Interviewer: The target is the LexA repressor from Eubacteriales.

Target sequence: MVGPVFNHVCLSNQDLLNAIKNYTERHGYSPTIRELSKITGAGVGTVHKHLNELLYGGYVKVEQPRRRALRVVKDYD

Starting nanobody: QLQLVESGGGLVQAGGSMRLSCAASRNIGNMLVGWHRQAPGKQRELVAKIYGDRTDYADSVKGRFTISRDNTKNTVYLQMNSLKVEDTAVYYCAAFEASRIEEYWGQGTQVTVSS

Designer: All the structures and binding effects here are computed predictions, not measurements.

Interviewer: What does I50F do, numbering sequentially along each chain?

Designer: Binder Ile50 is in CDR2, and its contacts are unknown because the starting design has no reliable placement on the target. Predicted binding is weaker. The mutant cannot be placed reliably either, so the cause is unclear.

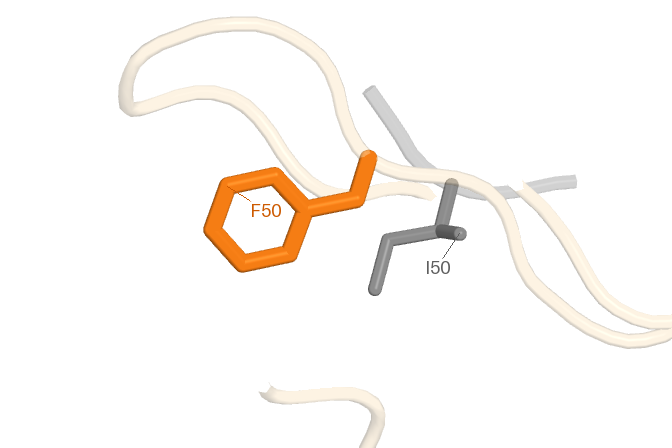
Close-up of I50F, with the old side chain gray and the new one orange; target residues, blue in other close-ups, are too distant to be drawn. Here and below, any dashes link polar atoms that lie close in one sampled model; the text goes by what most predictions agree on, which may be fewer bonds.

Interviewer: What about S99E, in CDR3?

Designer: The partners of binder Ser99 are equally uncertain. Glutamate weakens predicted binding, with no dependable pose to explain why. The start remains the running best.

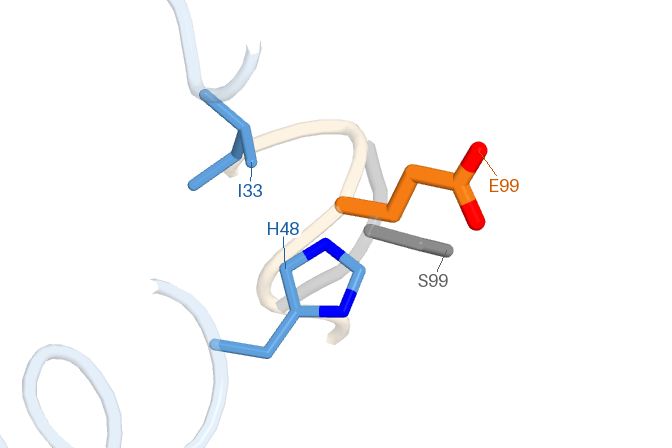
Close-up of S99E with target Ile33 and His48.

Interviewer: And E103R?

Designer: Binder Glu103, also in CDR3, has no contacts we can trust. Predicted binding is stronger, and this mutant becomes the running best. The nanobody now settles into a credible pose, with a backbone hydrogen bond between Arg103 and target Gln64. Losing the negative charge or gaining a larger side chain may help seat this stretch of the loop.

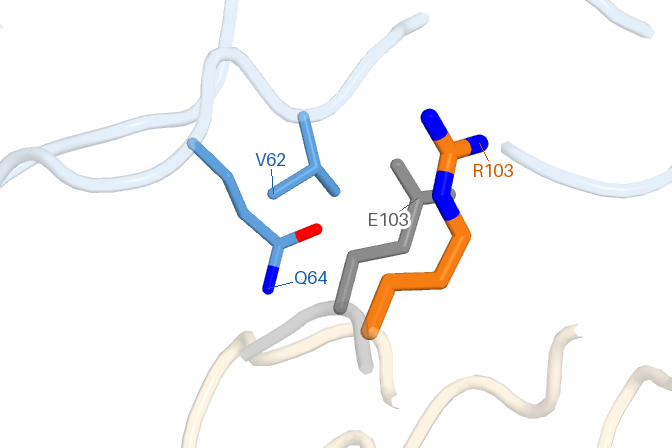
Close-up of E103R with target Val62 and Gln64.

Interviewer: With Arg103 carried forward, what happens with F96V?

Designer: Phe96 in CDR3 rests against target Leu51, Asn52, Leu55 and Val62. With valine, predicted binding is far weaker, and the placement becomes uncertain. Valine is hydrophobic too, but probably too short to cover this largely nonpolar patch as the ring does.

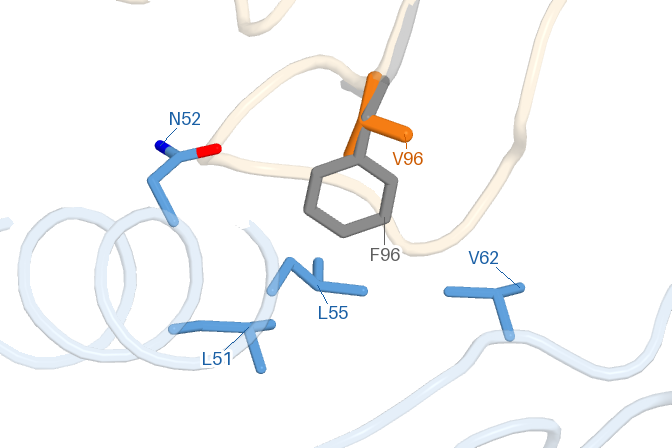
Close-up of F96V, laid onto the earlier design's pose, with target Leu51, Asn52, Leu55 and Val62.

Interviewer: How does N30D fare?

Designer: Asn30 in CDR1 only grazes target Asn52. The mutant is predicted to bind more weakly. Aspartate keeps the same faint touch, so the contacts don't explain the loss.

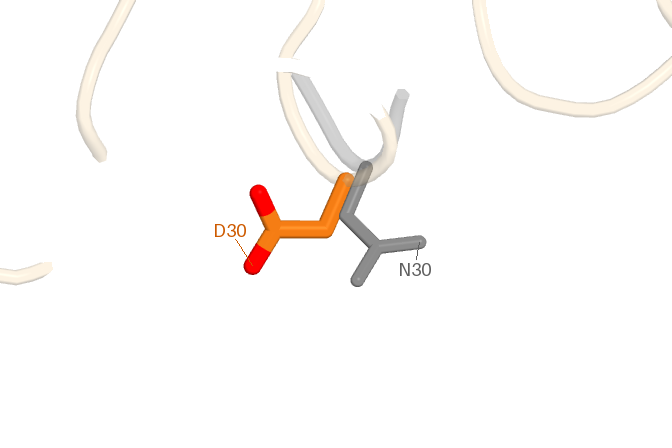
Close-up of N30D, with no target residue near enough to be drawn.

Interviewer: What does Y51F change?

Designer: Tyr51 in CDR2 lies against target Asn52 and Tyr56. Predicted binding weakens, and the pose is no longer dependable. Phenylalanine keeps the ring and lacks only the hydroxyl, which suggests that a polar tip suits this spot, although no specific hydrogen bond is evident.

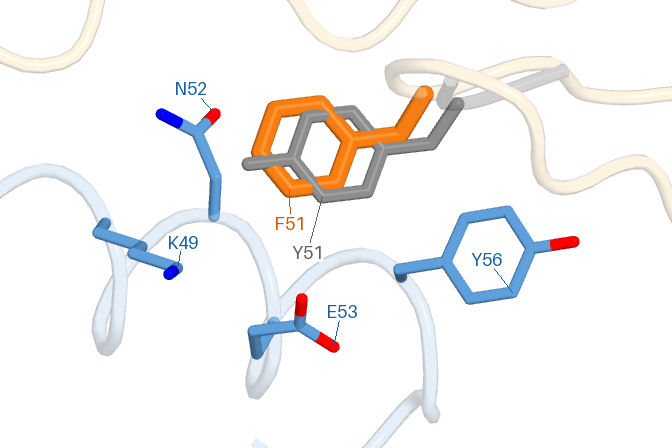
Close-up of Y51F with target Lys49, Asn52, Glu53 and Tyr56.

Interviewer: And R103S?

Designer: Binder Arg103 has the backbone hydrogen bond with target Gln64. Serine gives weaker predicted binding and leaves the placement in doubt. A backbone bond needs no particular side chain in principle, but a small one may do less to hold the loop in position.

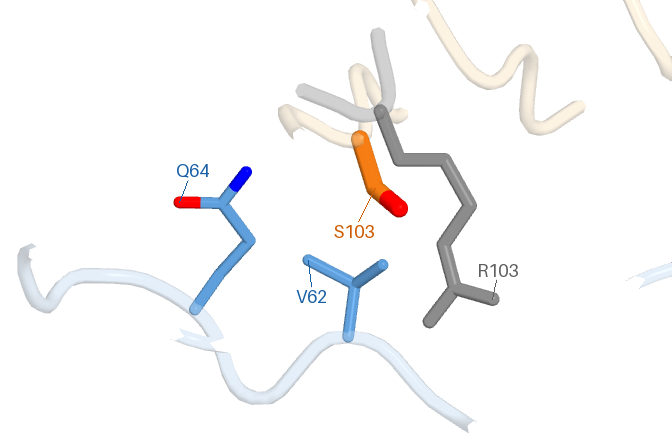
Close-up of R103S with target Val62 and Gln64.

Interviewer: What happens with R54A?

Designer: Arg54 in CDR2 forms a salt bridge with target Glu53 and leans on target Tyr56. Predicted binding is much weaker, and no convincing pose emerges. Alanine has neither charge nor reach, so it probably gives up both interactions with this helix.

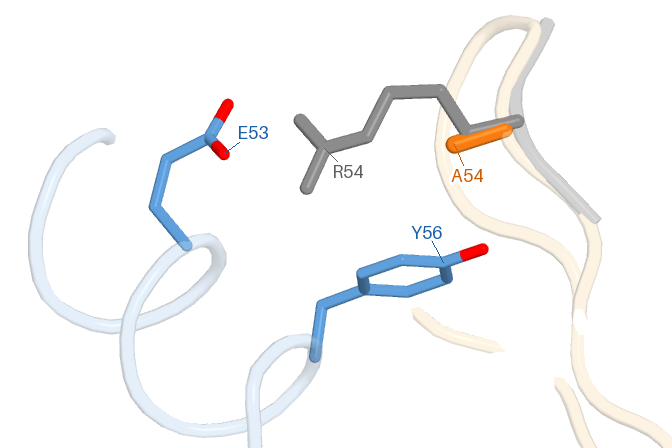
Close-up of R54A, laid onto the earlier design's pose, with target Glu53 and Tyr56.

Interviewer: And R54K, at the same position?

Designer: This replaces the same arginine, next to target Glu53 and Tyr56. Again predicted binding is far weaker, with an unreliable pose. Positive charge alone seems insufficient. Arginine's flat guanidinium group can pair with a carboxylate while lying against an aromatic ring, which lysine's compact amine does less well.

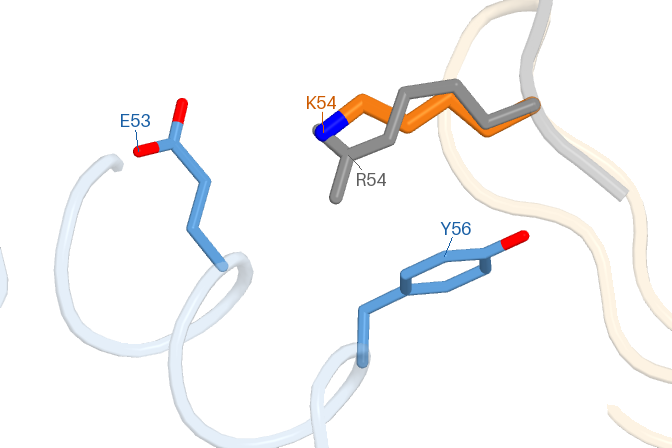
Close-up of R54K with target Glu53 and Tyr56.

Interviewer: What about S99N?

Designer: In the running best, binder Ser99 just brushes target Ile33 and His48. Predicted binding comes out weaker. Yet Asn99 sits more closely against His48, and binder Asp56 gains a backbone hydrogen bond with target Tyr56. These added contacts leave the result unexplained.

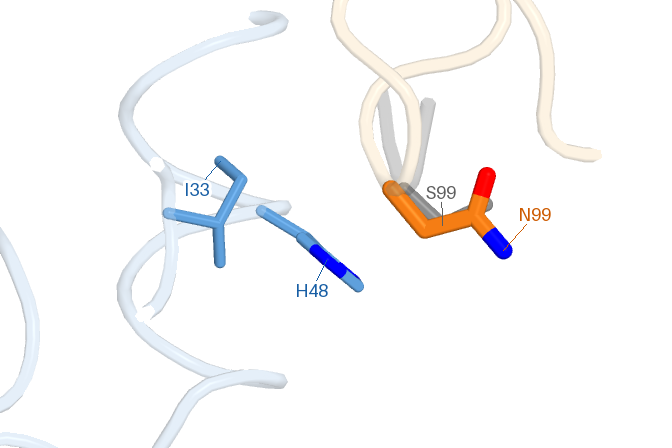
Close-up of S99N with target Ile33 and His48.

Interviewer: How about its neighbour, with A98N?

Designer: Ala98 in CDR3 nestles against target His48. The mutation makes predicted binding much weaker, and the nanobody loses its well-defined placement. There may be room beside this helix for a methyl group but not for a larger, polar amide.

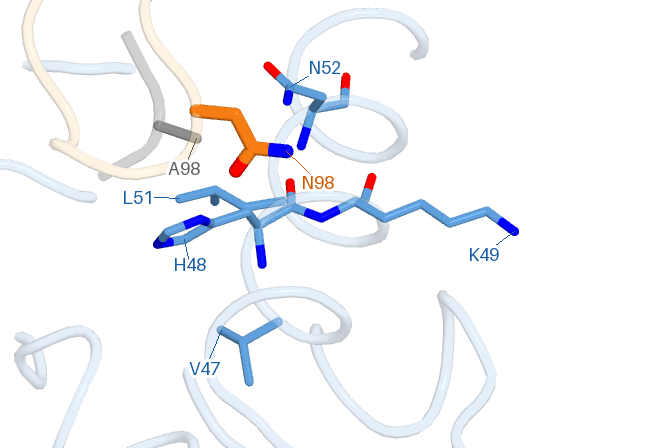
Close-up of A98N, laid onto the earlier design's pose, with target Val47, His48, Lys49, Leu51 and Asn52.

Interviewer: What does E102Y do?

Designer: Glu102 in CDR3 makes only glancing contact with target Gln64. Predicted binding is far stronger, so E102Y joins E103R in the running best. Tyr102 lies against Gln64, and its broad ring probably gives the glutamine a better surface to rest on than a flexible, charged glutamate does.

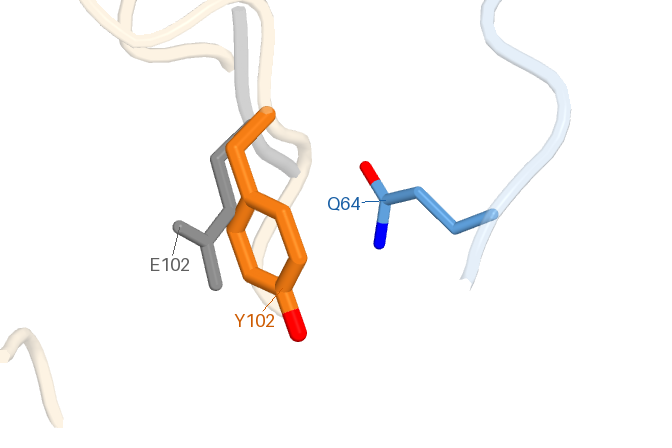
Close-up of E102Y with target Gln64.

Interviewer: On that background, how does F96Y fare?

Designer: Binder Phe96 now contacts target Leu51, Leu55 and Val62. Adding the hydroxyl weakens predicted binding. Tyr96 keeps only Leu55, and nearby contacts shift: binder Ala98 trades target His48 for Leu51, binder Ile101 loses Leu51, and binder Arg103 gains a hydrogen bond to the backbone of target Val62. The nonpolar patch probably accommodates a hydroxyl poorly, forcing the loop to adjust.

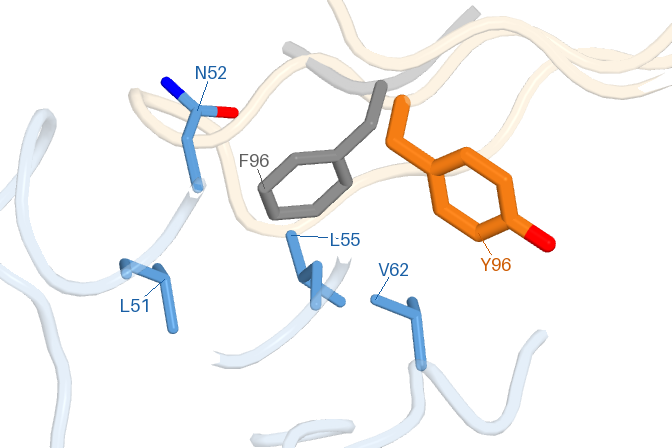
Close-up of F96Y with target Leu51, Asn52, Leu55 and Val62.

Interviewer: And D56V?

Designer: Binder Asp56, in CDR2, scarcely reaches target Tyr56. Binding is predicted to be weaker with valine, even though it makes fuller contact with that ring. The contacts don't account for this, though the position may simply suit a polar residue.

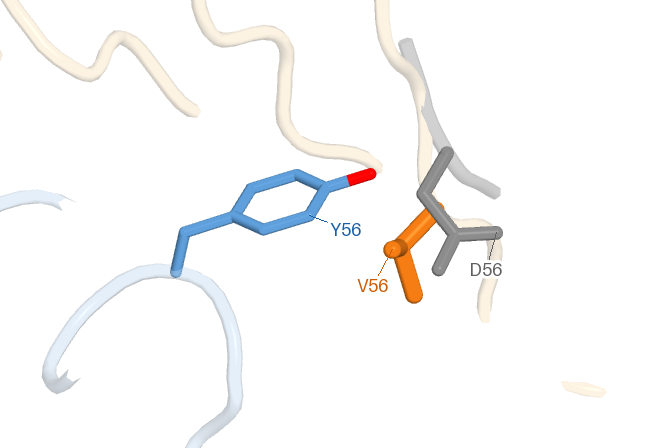
Close-up of D56V with target Tyr56.

Interviewer: What happens with K49V?

Designer: Binder Lys49, in CDR2, lies along target Tyr56 and donates a hydrogen bond to its backbone. Predicted binding becomes far weaker. Valine still touches Tyr56, but the hydrogen bond is gone. That loss is the likely cause, since a short hydrocarbon cannot replace an amine on a long arm.

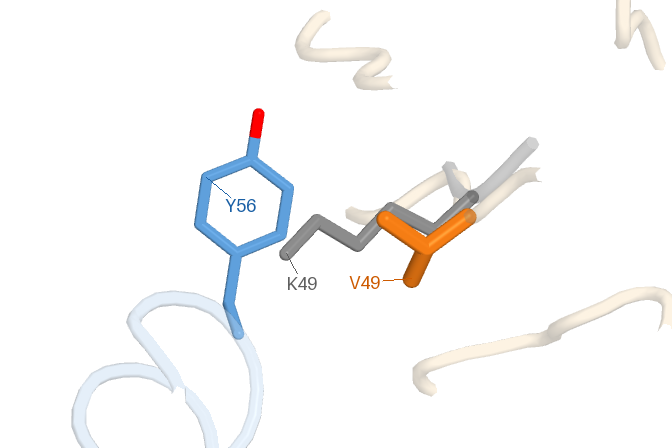
Close-up of K49V with target Tyr56.

Interviewer: What about Y102T?

Designer: Binder Tyr102 rests on target Gln64. Threonine yields weaker predicted binding. It only skims Gln64, and neighbouring Ile101 loses its contact with target Leu51. This suggests that the ring both supplies surface and helps position the residue beside it.

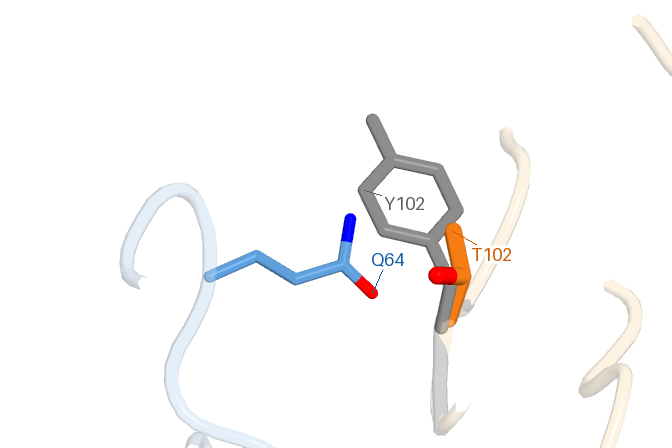
Close-up of Y102T with target Gln64.

Interviewer: And R103W?

Designer: Binder Arg103 still has its backbone hydrogen bond with target Gln64. Tryptophan strengthens predicted binding and enters the running best. Trp103 keeps that bond and adds contact with target Val62. Positive charge therefore seems unnecessary here, and a large ring probably helps by covering the nonpolar valine.

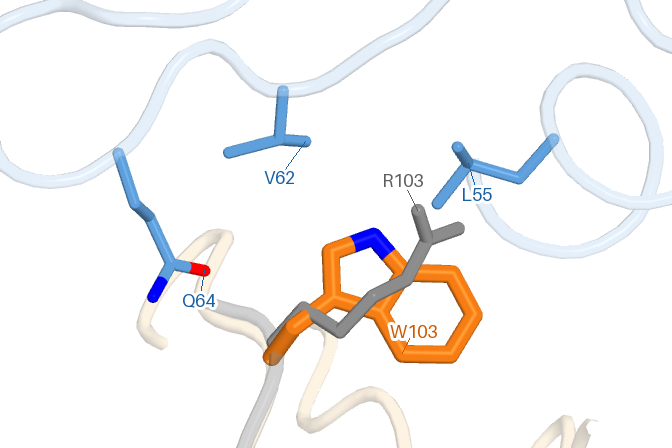
Close-up of R103W with target Leu55, Val62 and Gln64.

Interviewer: Which design is best overall?

Designer: The one carrying E102Y and E103W relative to the start. Its predicted binding is far stronger than the starting nanobody's, and its interface is modelled with confidence.

Final sequence: QLQLVESGGGLVQAGGSMRLSCAASRNIGNMLVGWHRQAPGKQRELVAKIYGDRTDYADSVKGRFTISRDNTKNTVYLQMNSLKVEDTAVYYCAAFEASRIYWYWGQGTQVTVSS

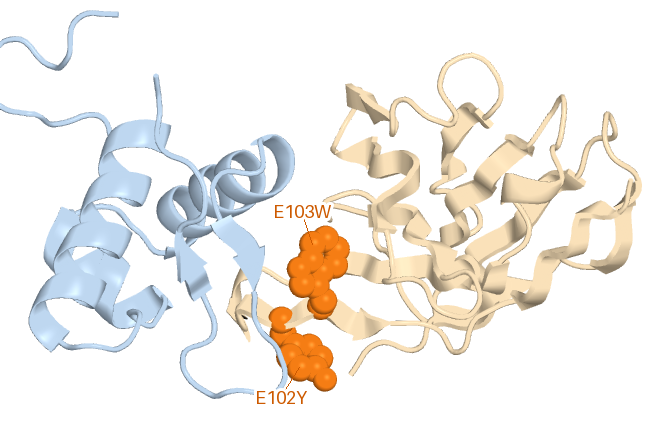
The whole final complex, with the target pale blue, the binder pale orange and the side chains changed by E102Y and E103W as orange spheres.

Interviewer: What does this target want from a binder?

Designer: The predictions favor a grip on two neighbouring areas. One centres on target Tyr56, which is surrounded by binder Leu32, Lys49, Tyr51 and Arg54 and shares a backbone hydrogen bond with binder Thr55. Here they favor precise polar chemistry: lysine at 49 to reach the target's backbone, tyrosine with its hydroxyl at 51, and arginine at 54 to pair with target Glu53.

The other area is largely nonpolar and is covered by CDR3. Phe96 meets target Leu51, Leu55 and Val62, while Ile101, which no mutant tests, meets target Ile33, Leu51, Val62 and Leu70. The predictions favor a plain aromatic ring at 96, a small alanine at 98 against target His48, and large aromatics at 102 and 103 against target Gln64 and Val62.

They disfavor shrinking the binder's side chains at 49, 54, 96, 102 or 103, and putting larger polar ones at 98 or 99. Even conservative mutations such as R54K, Y51F and F96Y weaken predicted binding, and extra contact, as with S99N or D56V, is not enough to strengthen it.